# Designing a minibinder for a YheU family protein

The target is a YheU family protein from a Gammaproteobacteria bacterium.

Target sequence: MSEKNTDTPPNNLIIPYTSLSDLALTGIIDEYISRDSSFQDGTLQVKRERVLQGLKNNDLLINYSVREQSTNIRTRLEMSEHL

Starting binder: DDPPLSPRDRRRIEVAIVALEIQFLAVVRRRLGASSPESVRLRRRIRRAFPSLRDGFRRSGRRSEFRRAVRRFLKDLPPGLPEAFARIVRRHLN

Here is the predicted structure of the unmutated complex.
Amino acid sequence: MSEKNTDTPPNNLIIPYTSLSDLALTGIIDEYISRDSSFQDGTLQVKRERVLQGLKNNDLLINYSVREQSTNIRTRLEMSEHL
Amino acid sequence: DDPPLSPRDRRRIEVAIVALEIQFLAVVRRRLGASSPESVRLRRRIRRAFPSLRDGFRRSGRRSEFRRAVRRFLKDLPPGLPEAFARIVRRHLN
């Protein structure tokens, strides 16, 4: 395994939530909510607000996996352990 | 030709390329539905094209090459696609 700052492309890219349109951001948030096992809490609107607040305070990050070509919301703690 | 970009500016454009892909996919899903054959085909085409755009940018390091590649991709899209794609591109390229 080789590690170089400029020559090795990272598999994970953090996408600032502020760079996405409302349409795209809501789609990502809704997908995350649909996969989350905490379905017993609140309405969809309440869950959306909780996730958005997490993005605003940097507890949650939008991660793009280059290999999988997929976008997932991950906790900051998860990202620091897997970076 | 424009000058090569700094490593920080390169990373910002790579992130912008991914943000463009995400947003284009969202527009297609909204306009054509998540499951329609046209939506599936167009989203697959976007997913194939954007890694190539990003890889081409990684090799060149030039904003002008990225701009040209995106404009070419937009011309290859079916007629009637919304000006929203062009507006999204302008926001991220400028």

Every structure and binding outcome here comes from computational prediction, and none has been measured in an experiment.

## Round 1

What does p.Val18Gly/p.Arg47Pro do to the strength of the complex? It weakens it greatly, in the prediction, relative to the template, our best design so far and for now the starting binder.

Val18, in the binder's first helix, rests against target Ile15 and Tyr64, while Arg47, in the second, grazes target Gln69. The variant has no reliable placement on the target. Glycine removes a hydrophobic side chain and both new residues tend to destabilize helices, so either could be responsible.

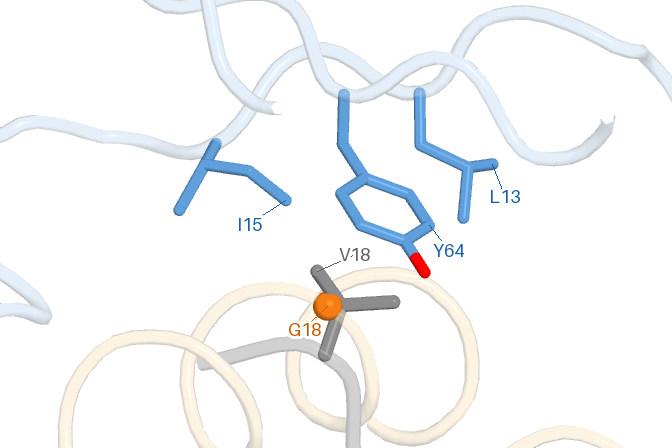
The p.Val18Gly change laid onto the earlier pose near target Leu13, Ile15 and Tyr64, with the old side chain gray, the new residue orange and the target blue. The close-ups each come from a single predicted structure, whose polar contacts are dashed; the description keeps to bonds found in a majority of the models.

## Round 2

Does p.Val18Glu/p.Arg58Met gain or lose affinity? It loses predicted affinity.

The binder docks differently, with Glu18 against target Ser19 instead of Ile15 and Tyr64. In the second helix, Met58 loses arginine's contact with target Pro9. A charge probably suits valine's hydrophobic site poorly, though two changes are in play.

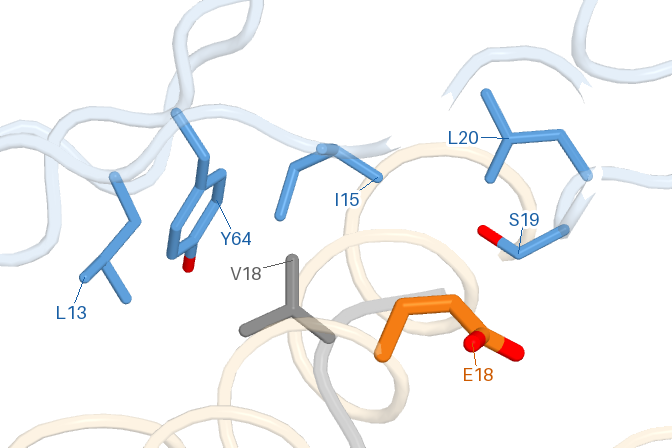
The p.Val18Glu change with target Leu13, Ile15, Ser19, Leu20 and Tyr64.

## Round 3

Should p.Glu14Val/p.Val18Leu bind worse than the template? Yes, it is predicted to.

Binder position 14 only brushes target Leu13, before and after. Leu18 keeps target Ile15 and Tyr64 and also reaches Leu13, but binder His92 stops leaning on target Ser19. Touching more of the target evidently guarantees nothing; leucine may be too bulky here, or the lost glutamate may matter.

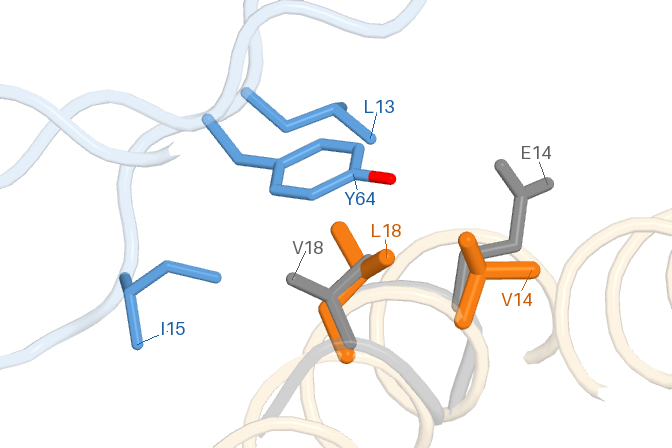
The p.Glu14Val/p.Val18Leu changes with target Leu13, Ile15 and Tyr64.

## Round 4

Does p.Pro51Arg/p.Asp76Ser sacrifice binding strength? No, predicted strength improves, and this variant becomes the template.

Pro51, in the binder's second helix, lies against Gln69 on a target strand. Arginine keeps that contact and adds a hydrogen bond, which proline cannot donate. Binder Glu21 gains hydrogen bonds to target Tyr64 and Gln69, and binder Arg58 gains one to the backbone of target Pro10. Position 76, in the third helix, has no lasting contact either way, making Arg51 the likelier, though unproven, cause.

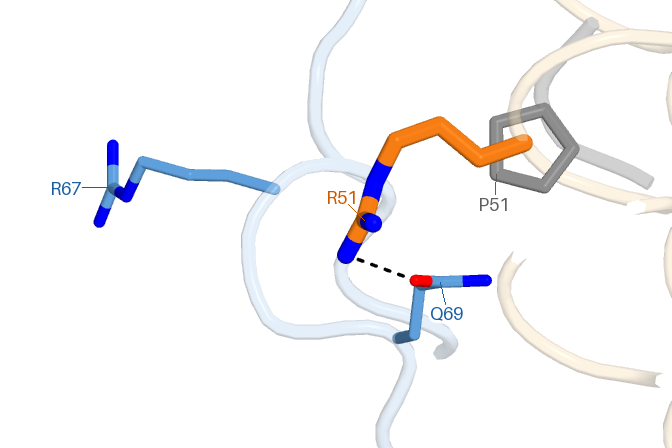
The p.Pro51Arg change with target Arg67 and Gln69.

## Round 5

Does p.Val27Leu/p.Arg91Lys hurt binding? No, predicted binding is essentially unchanged, and we keep the template.

Binder position 27 skims target Leu23 with either side chain. Lys91, in the fourth helix, loses arginine's hydrogen bond to the backbone of target Thr18, and binder Arg11 slips off target Leu13. Both contacts appear dispensable.

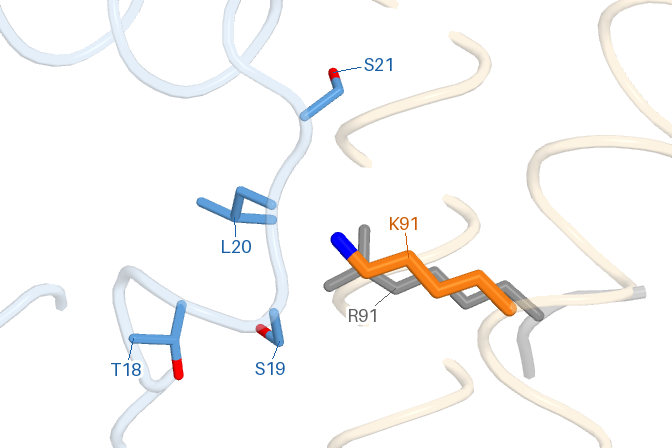
The p.Arg91Lys change with target Thr18, Ser19, Leu20 and Ser21.

## Round 6

What does p.Ile22Tyr/p.Arg47Gln do to the complex? It weakens the modelled complex severely.

Ile22, in the binder's first helix, nestles against target Leu20 and Thr71. Tyrosine meets target Pro16 instead, in a different pose. In the template, Arg47 lies along target Gln69 and hydrogen-bonds to it through the backbone; Gln47 does neither. Perhaps the aromatic ring cannot fit where isoleucine does.

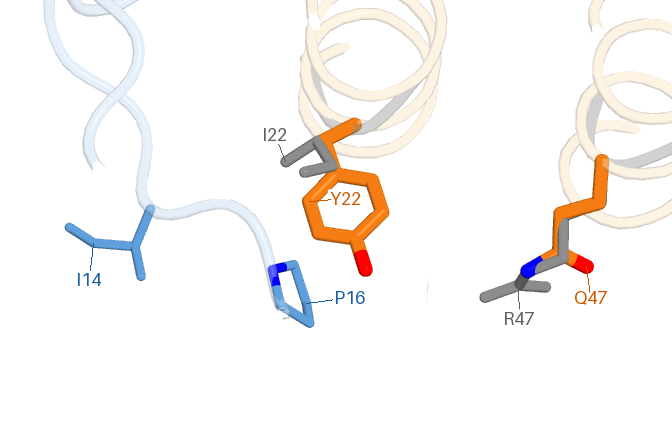
The p.Ile22Tyr/p.Arg47Gln changes with target Ile14 and Pro16, the old binder laid onto the new pose.

## Round 7

Is affinity gained or lost with p.Arg11Phe/p.Arg91Gln? It is lost, according to the prediction.

Binder Arg11 rests on target Leu13, which phenylalanine hardly reaches despite being hydrophobic. Gln91 drops the hydrogen bond to target Thr18. Round 5 loses similar contacts at no evident cost, so the contacts alone do not explain this decline.

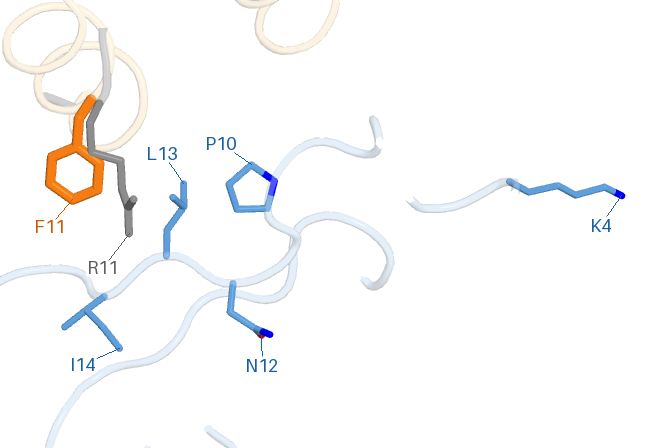
The p.Arg11Phe change with target Lys4, Pro10, Asn12, Leu13 and Ile14.

## Round 8

Should we expect p.Val18Thr/p.Ile22Met/p.Arg30Gln to bind worse than the template? Yes, the prediction is far worse.

The pose shifts. Thr18 keeps target Ile15 but loses Tyr64, Met22 leaves target Leu20 and Thr71 to skim Leu13 through Pro16, and Gln30 trades target Leu23 for a glancing contact with Asp7. Binder Arg11, Arg91 and His92 lose contacts too. Flexible methionine may fail to reproduce isoleucine's branched shape, but any of the changes could contribute.

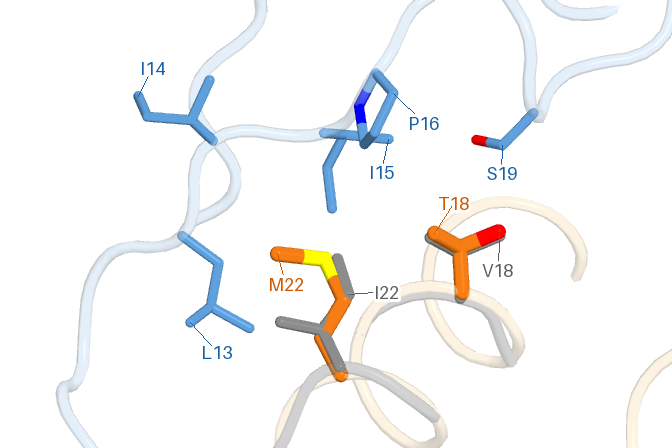
The p.Val18Thr/p.Ile22Met changes with target Leu13, Ile14, Ile15, Pro16 and Ser19, the old binder laid onto the new pose.

## Round 9

Does p.Gln23Ser/p.Arg91His cost binding strength? Yes, computed strength falls.

Binder Gln23 lies against Leu20 in a target loop and hydrogen-bonds to the backbone of target Ser21. Serine is polar too, but probably too short, and only grazes that loop. His91 makes faint contact with target Thr18 and Ser19 without arginine's hydrogen bond, and binder Arg11 leaves target Leu13.

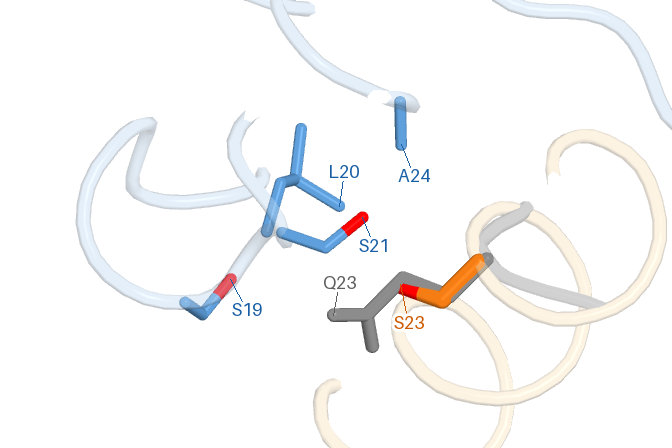
The p.Gln23Ser change with target Ser19, Leu20, Ser21 and Ala24.

## Round 10

Does p.Arg11Gln/p.Ile22Gln hurt binding? Yes, it hurts predicted binding badly.

The binder settles into another pose. Gln11 moves from target Leu13 to Ala24, Gly27 and Ile28, hydrogen-bonding to Glu31. Gln22 abandons target Leu20 and Thr71 and bonds to the backbone of Ile14. These new bonds apparently cannot make up for the hydrophobic fit that is lost.

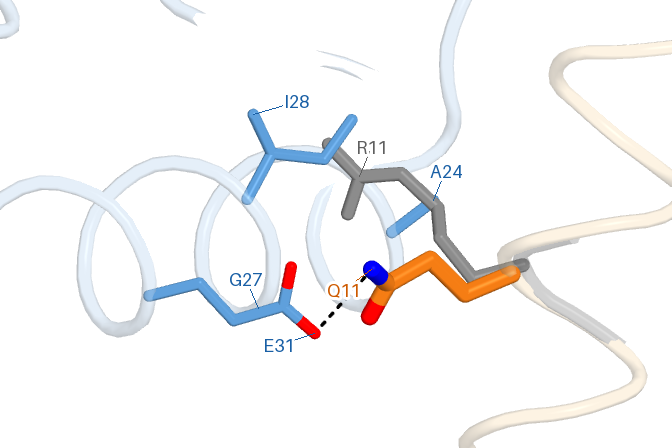
The p.Arg11Gln change with target Ala24, Gly27, Ile28 and Glu31, the old binder laid onto the new pose.

## Round 11

How does p.Ala19Arg/p.Arg51Glu affect the strength of the complex? It weakens it in the model.

Binder Ala19 sits just within reach of target Ser19 and Leu20. In a changed pose, Arg19 lies against target Leu13 and Tyr64, hydrogen-bonding to the latter, while Glu51 loses arginine's hold on target Gln69. Crowding at 19 and charge reversal at 51 are both plausible causes.

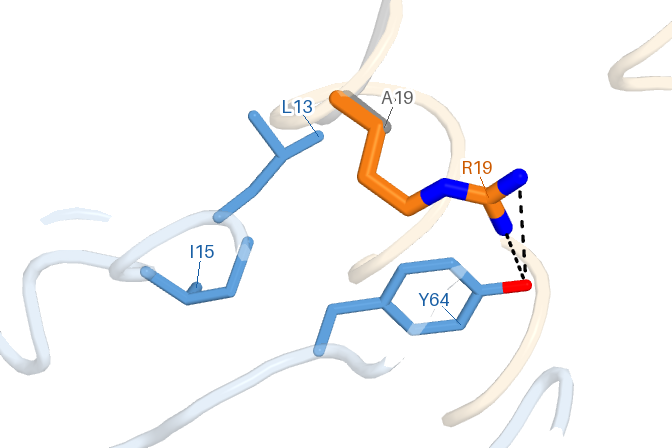
The p.Ala19Arg change with target Leu13, Ile15 and Tyr64, the old binder laid onto the new pose.

## Round 12

Does p.Val18Thr/p.Arg30Ala gain or lose affinity? Neither; predicted affinity is about the same, and the template stays.

Threonine, branched and sized like valine, keeps target Ile15 and Tyr64, and Ala30 still reaches target Leu23. Binder Arg54 gains a hydrogen bond and contact with target Tyr64, while Arg11, Arg91 and His92 lose the same contacts as in round 8. Since Thr18 is tolerated here, that round's decline more likely involves Met22 or Gln30.

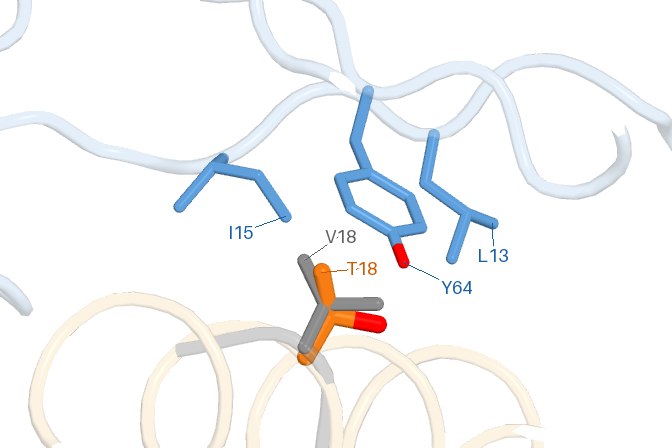
The p.Val18Thr change with target Leu13, Ile15 and Tyr64.

## Round 13

Would p.Arg11His/p.Arg41Ala/p.Leu53Ile bind worse than the template? No, it is predicted to bind better, and it becomes the new template.

His11 touches target Leu13 more lightly than arginine does. Positions 41 and 53, in the binder's second helix, have no lasting target contact before or after. Binder Glu21 now leans on target Tyr64, while Arg58 loses its bond to target Pro10. These contacts do not clearly explain the gain, and no single change can take the credit.

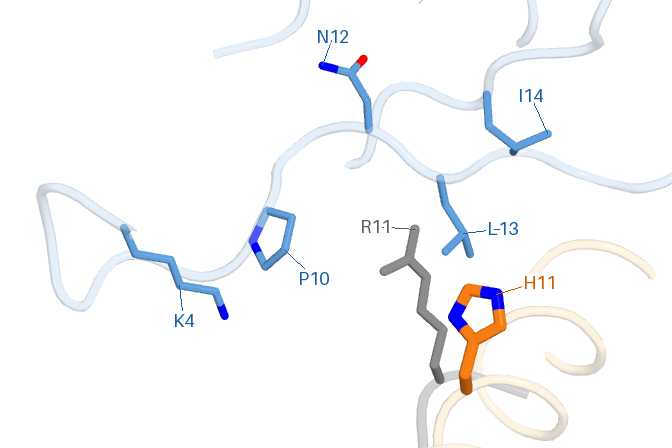
The p.Arg11His change with target Lys4, Pro10, Asn12, Leu13 and Ile14.

## Round 14

Does p.Ala26Asn/p.Val27Phe sacrifice binding strength? Yes, a great deal of predicted strength goes.

Ala26, in the binder's first helix, fits against Leu23 and Ala24 on a target helix, and Val27 skims the same leucine. The pose changes, and neither replacement holds on to the target. Two larger side chains, one of them polar, may keep the helices from approaching closely.

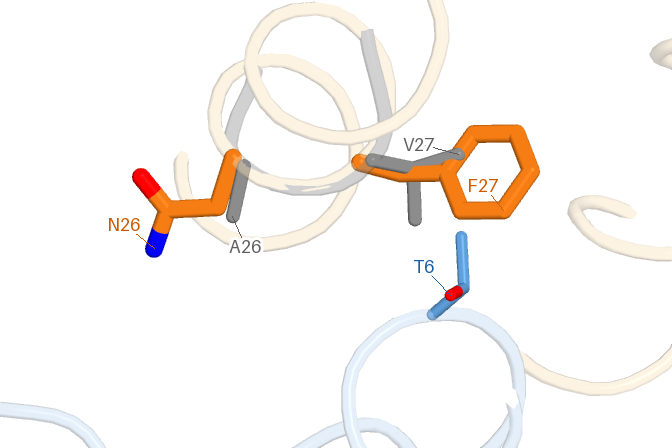
The p.Ala26Asn/p.Val27Phe changes with target Thr6, the old binder laid onto the new pose.

## Round 15

Is p.Ile22Tyr/p.Arg54Asn harmful to binding? Yes, the computed loss is large.

In a different pose, Tyr22 again leaves target Leu20 and Thr71 for Pro16, now also hydrogen-bonding to Ser19. Asn54 loses arginine's contact with target Val66. Seeing the round 6 outcome with a different accompanying change strengthens the case against tyrosine at 22.

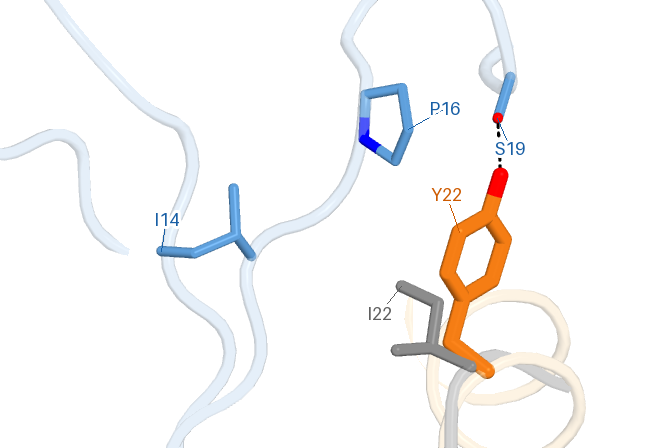
The p.Ile22Tyr change with target Ile14, Pro16 and Ser19, the old binder laid onto the new pose.

## Round 16

What does p.Ala26Ile/p.Arg47Lys do to the strength of the complex? It lowers the predicted strength.

Lys47 preserves arginine's interactions with target Gln69. Ile26 keeps target Leu23 and Ala24 and adds Gly27. Nearby, binder Ile22 gains target Ile28, and binder Gln23 shifts its packing from target Ser21 to Ala24. The extra bulk at 26 may disturb a close fit, consistent with round 14.

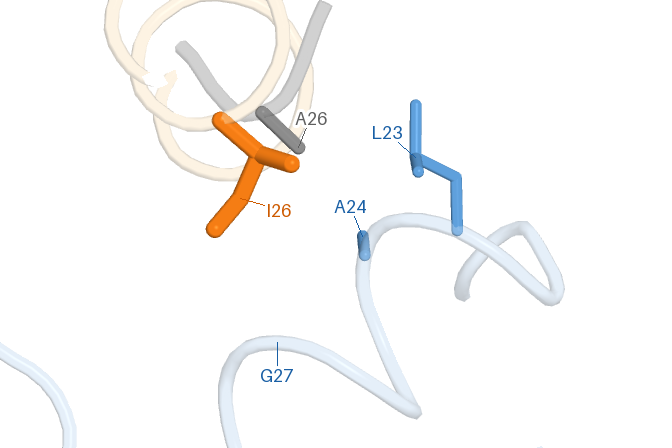
The p.Ala26Ile change with target Leu23, Ala24 and Gly27.

## Round 17

Does affinity rise or fall with p.Ser39Gly/p.Arg58Gly? Neither, in the prediction, so the template stands.

Position 39, in the binder's second helix, makes no lasting target contact either way. Gly58 gives up arginine's contact with target Pro9, which therefore seems to contribute little. That points toward Glu18 as the main difficulty in round 2.

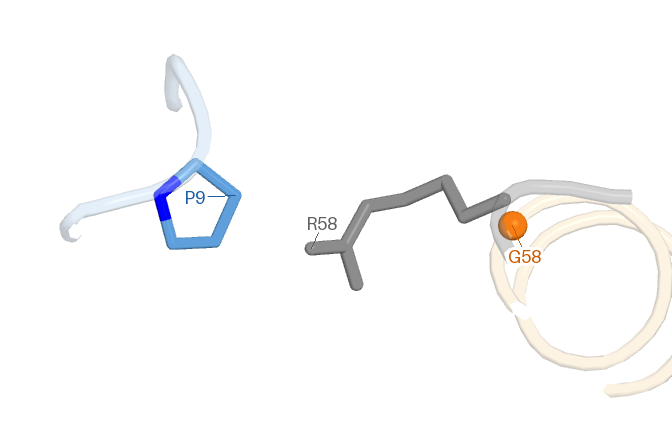
The p.Arg58Gly change with target Pro9.

## Round 18

Should p.Arg47Leu/p.Arg54Gln bind worse than the template? No, it is expected to bind better, and we carry both changes forward.

Leu47 keeps the packing and backbone hydrogen bond with target Gln69, so neither requires a positive charge. Gln54 leaves target Val66 and brushes Leu13. Elsewhere, binder Val15 settles against target Ile15, while binder Arg51 and Arg58 bond to the backbones of target Arg67 and Pro10, respectively. Less crowding of positive charges along the second helix may help, but the changes are not tested separately.

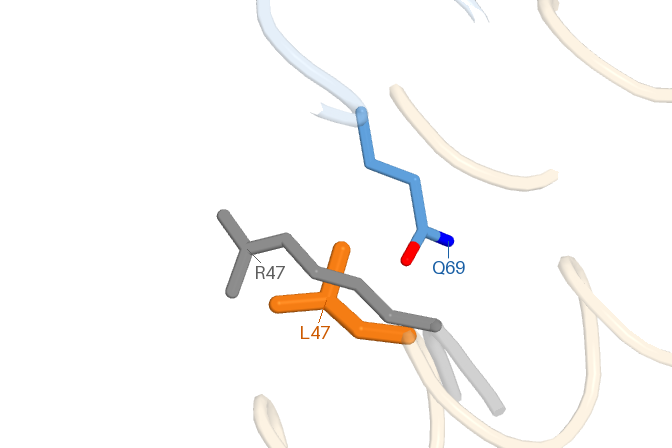
The p.Arg47Leu change with target Gln69.

## Round 19

Does p.Val18Asp/p.Gln23Val/p.Val27Met give up binding strength? Yes, predicted strength drops sharply.

The binder docks differently. Asp18 keeps target Ile15 and bonds to Ser19 but loses Tyr64. Val23 loses glutamine's hold on target Leu20 and Ser21, and Met27 no longer reaches target Leu23. A charge at a hydrophobic site and a missing hydrogen-bonding side chain could both contribute.

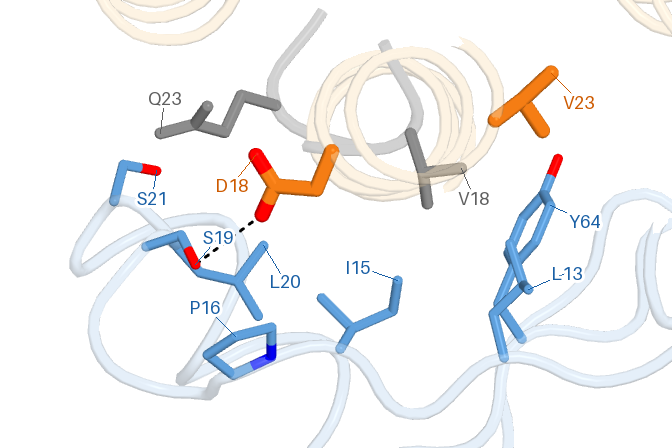
The p.Val18Asp/p.Gln23Val changes with target Leu13, Ile15, Pro16, Ser19, Leu20, Ser21 and Tyr64.

## What the target wants from a binder

The best design is the template from round 18, carrying p.Arg11His/p.Arg41Ala/p.Arg47Leu/p.Pro51Arg/p.Leu53Ile/p.Arg54Gln/p.Asp76Ser. It is predicted to bind far better than the starting binder, with a confidently modelled interface.

Final binder: DDPPLSPRDRHRIEVAIVALEIQFLAVVRRRLGASSPESVALRRRILRAFRSIQDGFRRSGRRSEFRRAVRRFLKSLPPGLPEAFARIVRRHLN

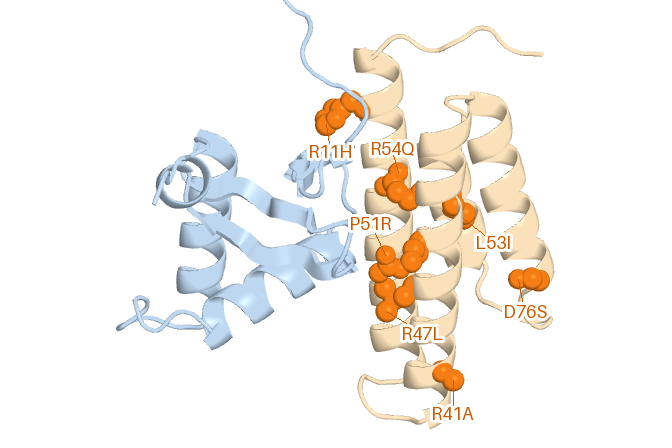
The whole final complex, with the target pale blue, the binder pale orange and the side chains that differ from the start as orange spheres.

The predictions favor a first helix with compact, mostly hydrophobic contacts: Val15 against target Ile15, valine or similarly shaped threonine at 18 against target Ile15 and Tyr64, Ile22 against target Leu20 and Thr71, and small Ala26 against target Leu23 and Ala24. Position 30 reaches target Leu23 as either arginine or alanine.

Around these, they favor polar side chains long enough to form hydrogen bonds: binder Glu21 to target Tyr64 and Gln69, Gln23 to the backbone of target Ser21, and Arg51 to target Gln69 and the backbone of Arg67. Binder Leu47 also rests against Gln69, with neutral glutamine at 54. The contacts of binder Arg58 and Arg91 appear optional.

Although changes are always tested in combination, the predictions argue against replacing Ile22, putting glycine, leucine or an acid at 18, enlarging Ala19 or Ala26, shortening Gln23, or reversing the charge at 51. They do not reward new contacts that come at the price of the original pose.